# Side-chain requirements of an antibody Fv designed against a Lactobacillales ABC transporter

A phenylalanine on one of the target's helices was the most distinctive residue of the site, lying among aliphatic side chains on a surface otherwise rich in polar and charged groups. The target was an ABC transporter from Lactobacillales, or possibly one domain of it, and the binder was an antibody Fv comprising heavy-chain (HC) and light-chain (LC) variable domains.

Target sequence: MSEGVINAIDHLLEIINQYQIEDVNPQIKTLMNLKGFLDANGILDEREKLDVYKSLFPPHGGLSDIYYWDDDFETRKEVNDSIESALKIIANYLLDR

Starting design: VH: EVQLVQSGAEVKKPGSSVKVSCKASGGRFHRYAISWVRQAPGQGLEWMGGIIPYNDKTNYAQKFQGRVTITADESTSTAYMELSSLRSEDTAVYYCARGSALAPDSMESWGQGTLVTVSS VL: NFMLTQPHSVSESPGKTVTISCTRSSGSIGESFVYWYQQRPGSAPTTVIYRNTFRPSGVPDRFSGSIDSSSNSASLTISGLKTEDEADYYCQSSDLETYILVFGGGTKLTVL

The two are predicted to dock like this:
Amino acid sequence: MSEGVINAIDHLLEIINQYQIEDVNPQIKTLMNLKGFLDANGILDEREKLDVYKSLFPPHGGLSDIYYWDDDFETRKEVNDSIESALKIIANYLLDR
Amino acid sequence: EVQLVQSGAEVKKPGSSVKVSCKASGGRFHRYAISWVRQAPGQGLEWMGGIIPYNDKTNYAQKFQGRVTITADESTSTAYMELSSLRSEDTAVYYCARGSALAPDSMESWGQGTLVTVSS
Amino acid sequence: NFMLTQPHSVSESPGKTVTISCTRSSGSIGESFVYWYQQRPGSAPTTVIYRNTFRPSGVPDRFSGSIDSSSNSASLTISGLKTEDEADYYCQSSDLETYILVFGGGTKLTVL
Repeated sequence: MSEGVINAIDHLLEIINQYQIEDVNPQIKTLMNLKGFLDANGILDEREKLDVYKSLFPPHGGLSDIYYWDDDFETRKEVNDSIESALKIIANYLLDR
Repeated sequence: EVQLVQSGAEVKKPGSSVKVSCKASGGRFHRYAISWVRQAPGQGLEWMGGIIPYNDKTNYAQKFQGRVTITADESTSTAYMELSSLRSEDTAVYYCARGSALAPDSMESWGQGTLVTVSS
Repeated sequence: NFMLTQPHSVSESPGKTVTISCTRSSGSIGESFVYWYQQRPGSAPTTVIYRNTFRPSGVPDRFSGSIDSSSNSASLTISGLKTEDEADYYCQSSDLETYILVFGGGTKLTVL
């Protein structure tokens, strides 16, 4: 089943909150603003998408650097796979892929 | 390129109100976030509040809560800031600034400023 | 809520490099994006750095922004100083929870 970008944002924000993922507060704000705009049927143009992408995925830090550590391998894998799945949907939307 | 054109200078008496307009060119007003920033003579920049026009969501600095009202009219691409119960210390240049609704904490373009003088 | 503290003034000779600091009083500097504005006398501000490190179109690459978590500060660095860089410079950030914006006190840059 394909999730929309709004569903991917919601899922990622839930994971960040549930697992207390740190050092991404500016990205959380960016995601919430993007969701609000899309919820209001806003349509981003190419420049707006690139600007949002740069805020979420800077060269250092940001959402690309998220990794959840847990001693339990199955939990660690499940959480990080969910993060990567959501990030892929969001990035593909912003890069028009 | 977005241009922000503000209404002209005003002279006001203490206790009155002022309403400053900020007209955006470019036709993408619903995509903006508009902030209002003031600067008293010889002083620094002070954020007053902002609005996101597509959903009318406003935020105000605590200092101005209850005295400032920020509105937007999408049909004319114009934002307004009204400051009530004016005092002499409200004498300042008032700027509007535009960011995007996706980054409302930013100010990418600035209006020319509107001088408001409050004097007896 | 927090304050952003900047030096009141800095000065340097043409061709040299200057760094203007912006220190956050409480909470981490990395919790929100930092922006930098230039204001020449009698003019409206203009944006020279957004989202910590990015330059708007038309801003020379000799302007750069950085974040230093260890000192809880942001910095604006201007290399190859020109007399036209003489201006007031403001940093700005936001409160994470309320989206209230906060300006630093401003720094007067003099190019001697």

All structures and binding effects described here were computed and, however plausible, were not measured. Numbering runs sequentially along each chain, without an antibody numbering scheme. Each variant carried one swap and was ranked against the working design, meaning the best design up to that point.

## 1. HC Tyr54 to Ile

With HC Tyr54 to Ile in place, predicted binding stayed about level. In CDR-H2, the tyrosine had rested against target Phe37 and Ala40 and hydrogen-bonded to the backbone of target Gly36 and Phe37. Isoleucine kept only the packing, while the HC Leu102 backbone gained a hydrogen bond to target Asn33. The tyrosine's bonds thus seemed dispensable or replaceable. The working design was unchanged.

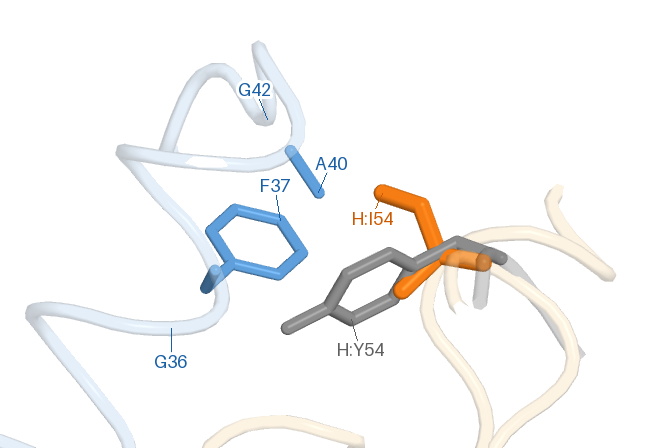
HC Tyr54 to Ile, with the old side chain gray, the new one orange, and target Gly36, Phe37, Ala40 and Gly42 blue. These views use one predicted model apiece and draw its polar contacts as dashes; the text counts only contacts that most of the models share.

## 2. HC Pro104 to Leu

The HC Pro104 to Leu variant, set against the working design, was a weaker predicted binder. This CDR-H3 proline had lain against target Asn33, whereas the variant could not be placed reliably. Proline restricts the backbone, so its loss may have loosened the loop.

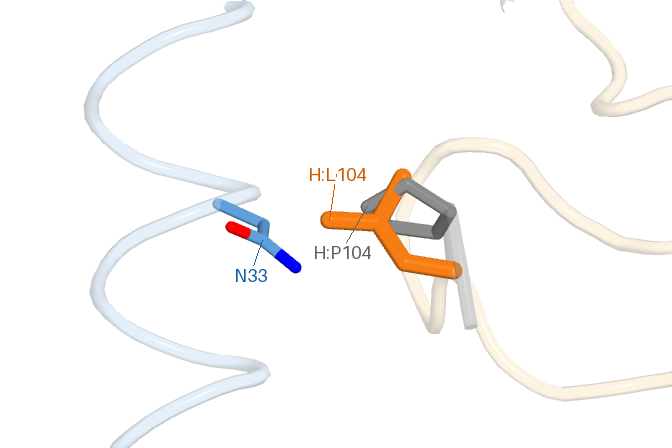
HC Pro104 to Leu, shown with target Asn33.

## 3. HC Leu102 to His

HC Leu102 to His amounted to a large predicted setback. From CDR-H3, leucine had contacted target Leu34, Phe37, Leu44, Glu48 and Val52, a mostly hydrophobic patch. No dependable binding geometry emerged for histidine, whose flat, polar ring was probably a poor match for that surface.

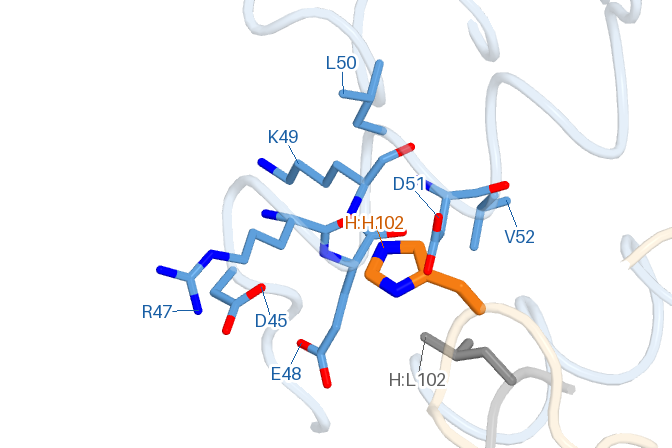
HC Leu102 to His, laid onto the earlier design's pose, with target residues including Asp45, Glu48, Asp51 and Val52.

## 4. HC Ala101 to Asn

Assessed for binding to the target, the HC Ala101 to Asn variant was predicted to bind far less strongly than the working design. This CDR-H3 alanine had only grazed target Asn33 and Phe37. The variant's placement was uncertain, but the result suggested little room for a larger, polar group.

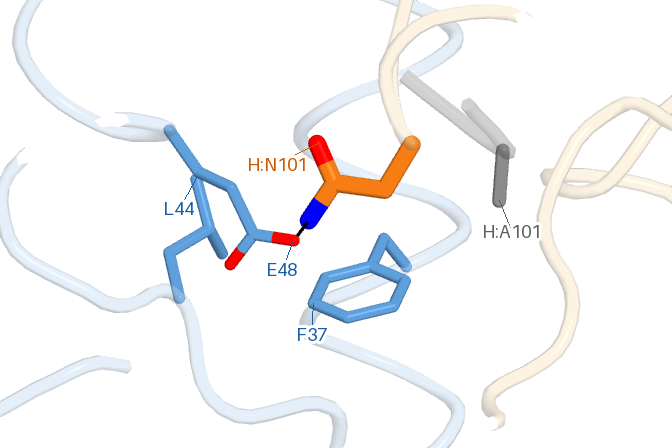
HC Ala101 to Asn, shown with target Phe37, Leu44 and Glu48.

## 5. LC Phe33 to Leu

The binder bearing LC Phe33 to Leu greatly underperformed the working design in the predictions. The CDR-L1 ring had sat against target Pro26 and Ser55, and the leucine variant yielded no trustworthy complex. Since both side chains are hydrophobic, the ring's size or flat shape probably mattered.

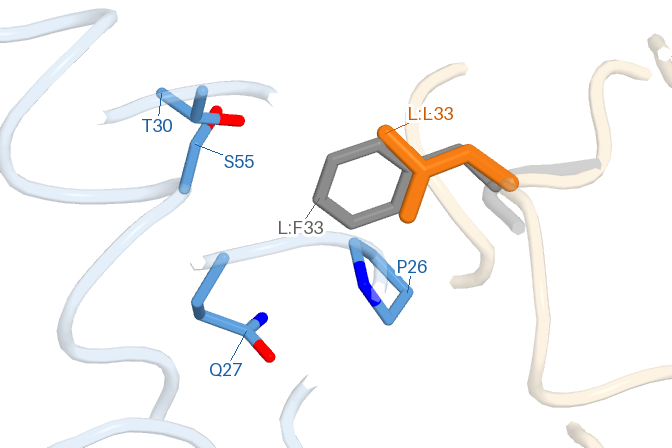
LC Phe33 to Leu, shown with target Pro26, Gln27, Thr30 and Ser55.

## 6. LC Tyr99 to Phe

When LC Tyr99 was swapped to Phe, predicted binding went down. In CDR-L3, the tyrosine had leaned on target Lys29 and hydrogen-bonded to target Asn33. Phenylalanine lacks only the hydroxyl, making loss of that bond a likely cause, although the variant's own contacts could not be established. The starting sequence remained the working design.

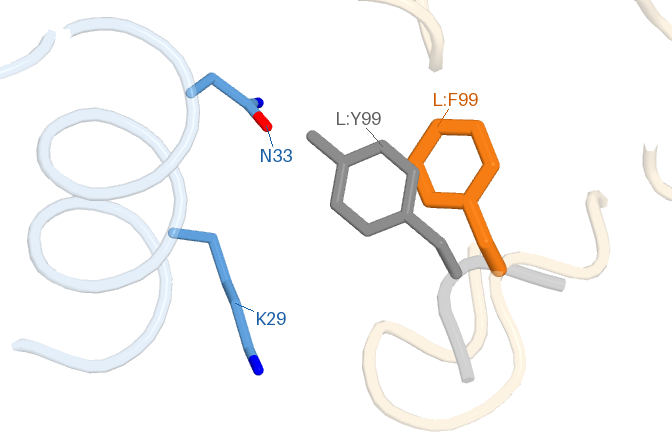
LC Tyr99 to Phe, shown with target Lys29 and Asn33.

## 7. LC Glu31 to Asp

With LC Glu31 to Asp in place, predicted binding rose. The CDR-L1 glutamate had merely brushed target Asn25 and Pro26, whereas aspartate formed a hydrogen bond to that asparagine. The charge was the same, so the shorter, less flexible side chain presumably positioned its carboxylate better. This variant became the working design.

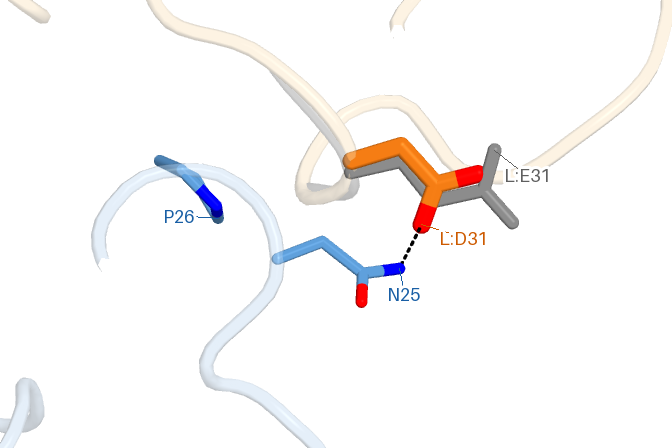
LC Glu31 to Asp, shown with target Asn25 and Pro26.

## 8. LC Asp31 to Gln

Set against the new working design, the LC Asp31 to Gln variant was a weaker predicted binder. The hydrogen bond to target Asn25 gave way to marginal contact with target Asn25 and Pro26. Hydrogen bonds gained from the LC Leu96 backbone to target Lys29 and from LC Tyr99 to target Asn33 did not compensate. Glutamine resembled the similarly long glutamate, suggesting a preference for a short side chain, and aspartate was kept.

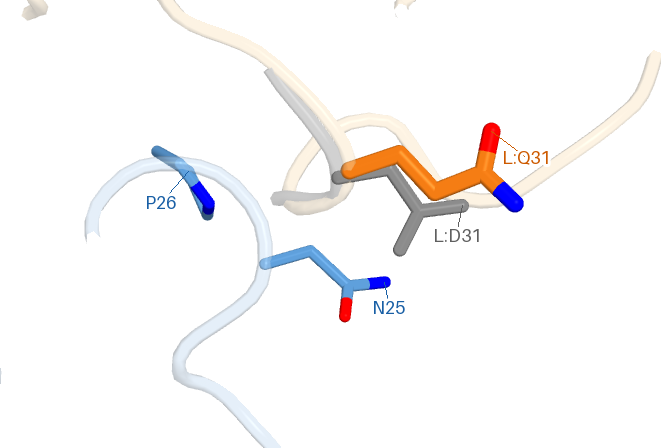
LC Asp31 to Gln, shown with target Asn25 and Pro26.

## 9. LC Ser94 to Gly

LC Ser94 to Gly represented a predicted setback. The CDR-L3 serine had made faint contact with target Lys29, and glycine made no lasting contact with the target. That lysine lost its packing with LC Tyr99 and instead met LC Glu97, forming a salt bridge. Glycine may have let the loop rearrange at a cost the new bridge did not repay.

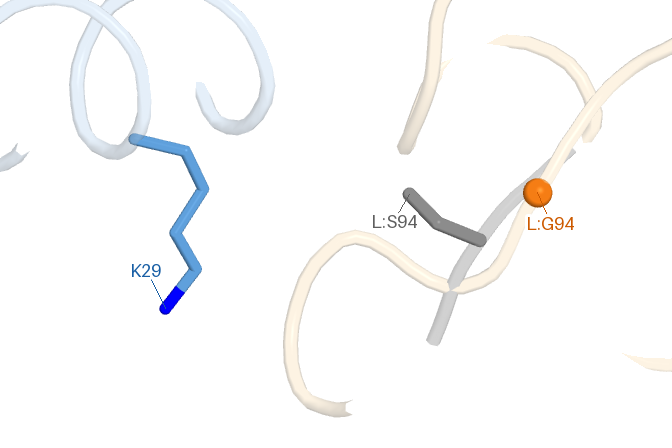
LC Ser94 to Gly, shown with target Lys29.

## 10. HC Pro104 to Leu

Assessed again, now alongside LC Asp31, HC Pro104 to Leu gave a variant predicted to bind far less strongly than the working design. Proline had rested on target Asn33, and leucine once more left the complex poorly defined. Losses in both backgrounds supported a role for proline in shaping CDR-H3.

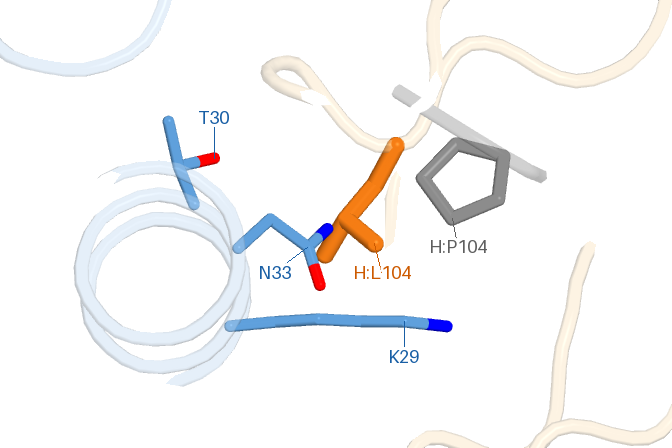
HC Pro104 to Leu, laid onto the earlier design's pose, with target Lys29, Thr30 and Asn33.

## 11. HC Leu102 to Lys

The binder bearing HC Leu102 to Lys fell far short of the working design in predicted binding. Leucine had occupied the patch formed by target Leu34, Phe37, Leu44, Glu48 and Val52, and the variant could not be positioned with confidence. Burying a charge there probably outweighed any attraction to target Glu48. Like histidine, lysine pointed to a need for a nonpolar residue.

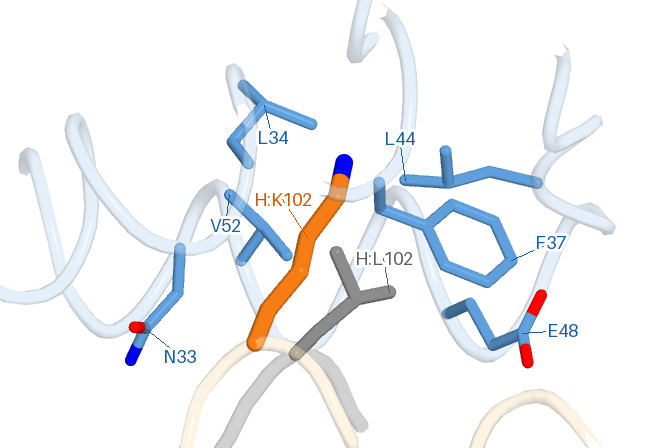
HC Leu102 to Lys, laid onto the earlier design's pose, with target Asn33, Leu34, Phe37, Leu44, Glu48 and Val52.

## 12. LC Ser94 to Thr

Swapping LC Ser94 to Thr lowered predicted binding. Threonine retained a hydroxyl but did not sustain serine's light contact with target Lys29. So small a change in contacts explained little. Because glycine had also fared worse, serine may simply have fitted the structure of CDR-L3 better than either replacement.

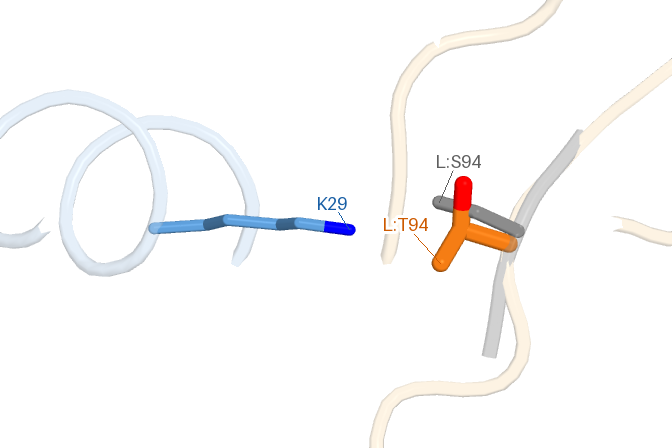
LC Ser94 to Thr, shown with target Lys29.

## 13. HC Asp105 to Ile

With HC Asp105 to Ile in place, predicted binding fell sharply. The aspartate had no persistent contact with the target, and the variant gave no reliable complex, so the contacts did not account for the loss. The residue may have supported CDR-H3 from within the Fv. The working design still differed from the start only by LC Asp31.

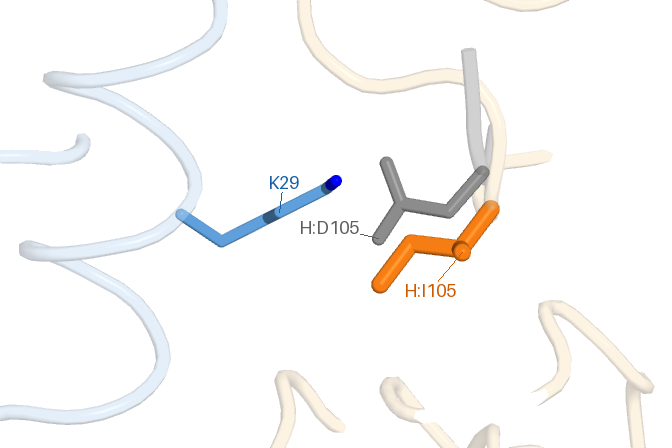
HC Asp105 to Ile, shown with target Lys29.

## 14. HC Arg31 to Asn

The HC Arg31 to Asn variant, set against the working design, was a far stronger predicted binder. In CDR-H1, arginine had lain along target Glu48, formed a salt bridge with it, and hydrogen-bonded to the backbone of target Ile43. Asparagine preserved the packing and the backbone bond, exchanged the salt bridge for a hydrogen bond, and also met target Phe37.

Elsewhere, HC Arg28 gained a hydrogen bond to the target Ile43 backbone. HC Leu102 left target Glu48 and engaged target Asn33, both by packing and through a hydrogen bond from its own backbone. The compact amide may have let the loops seat more closely while satisfying the same polar partners. The swap was carried forward.

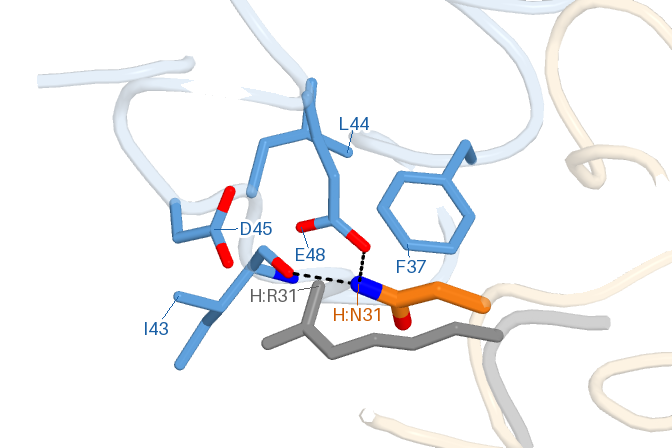
HC Arg31 to Asn, shown with target Phe37, Ile43, Leu44, Asp45 and Glu48.

## 15. LC Leu96 to Glu

LC Leu96 to Glu was, by prediction, an essentially neutral change. The CDR-L3 leucine had pressed against target Asn25 and Lys29, whereas glutamate only skimmed the lysine and formed no salt bridge with it. The packing at this position therefore appeared to contribute little. Leucine stayed in the working design.

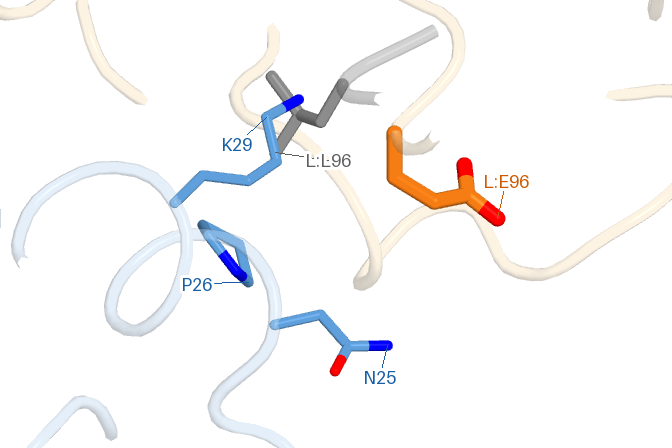
LC Leu96 to Glu, shown with target Asn25, Pro26 and Lys29.

## 16. HC Ala103 to Phe

The binder bearing HC Ala103 to Phe outperformed the working design in predicted binding. This CDR-H3 alanine had made no consistent contact, but phenylalanine reached target Thr30, Val52 and Ser55. Packing was lost between HC Asn31 and target Glu48, HC Leu102 and target Val52, and LC Phe33 and target Ser55. The ring apparently filled underused space well enough to outweigh these losses, and the swap was retained.

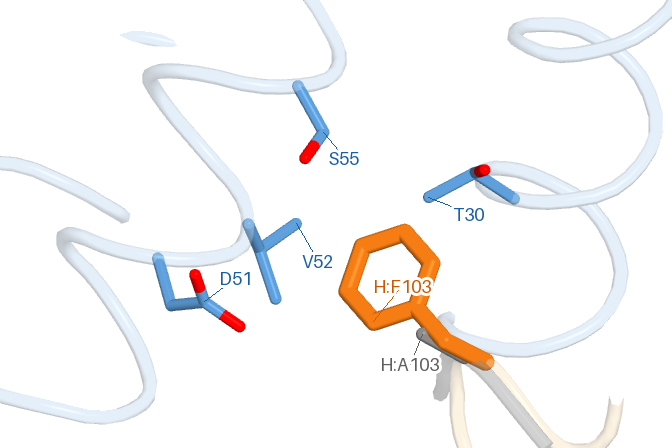
HC Ala103 to Phe, shown with target Thr30, Asp51, Val52 and Ser55.

## The resulting design and the preferences of the site

The best design overall combined LC Glu31 to Asp, HC Arg31 to Asn and HC Ala103 to Phe. It was predicted to bind far better than the starting design, and its interface was modelled with confidence.

Final design: VH: EVQLVQSGAEVKKPGSSVKVSCKASGGRFHNYAISWVRQAPGQGLEWMGGIIPYNDKTNYAQKFQGRVTITADESTSTAYMELSSLRSEDTAVYYCARGSALFPDSMESWGQGTLVTVSS VL: NFMLTQPHSVSESPGKTVTISCTRSSGSIGDSFVYWYQQRPGSAPTTVIYRNTFRPSGVPDRFSGSIDSSSNSASLTISGLKTEDEADYYCQSSDLETYILVFGGGTKLTVL

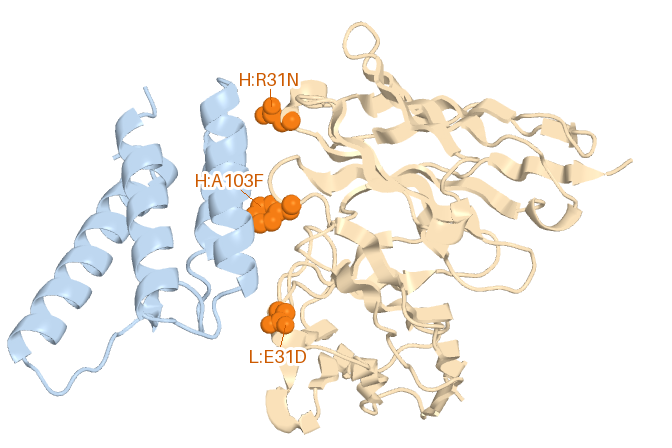
The whole final complex, with the target pale blue, the binder pale orange, and side chains that differ from the start as orange spheres.

The predictions favored a hydrophobic CDR-H3 at the center of the interface. HC Leu102 covered target Asn33, Leu34, Phe37 and Leu44, while the aromatic HC Phe103 covered target Thr30, Val52 and Ser55. Target Phe37 was also met by the small HC Ala101 and by HC position 54, where tyrosine and isoleucine served about equally.

Around this center, they favored short polar side chains: HC Asn31 for target Glu48 and the Ile43 backbone, and LC Asp31 for target Asn25. They also preferred an aromatic ring at LC position 33, against target Pro26, and the hydroxyl of LC Tyr99 for target Asn33. LC Tyr50, Arg51 and Phe54 together engaged target Asp51, Lys54 and Ser55, but were never varied.

The changes disfavored by the predictions were polar or charged residues at HC position 102, a larger polar group at HC position 101, and long side chains at position 31 of either binder chain. They also argued against replacing HC Pro104, HC Asp105 or LC Ser94, which made little or no contact with the target but may have held the binding loops in shape.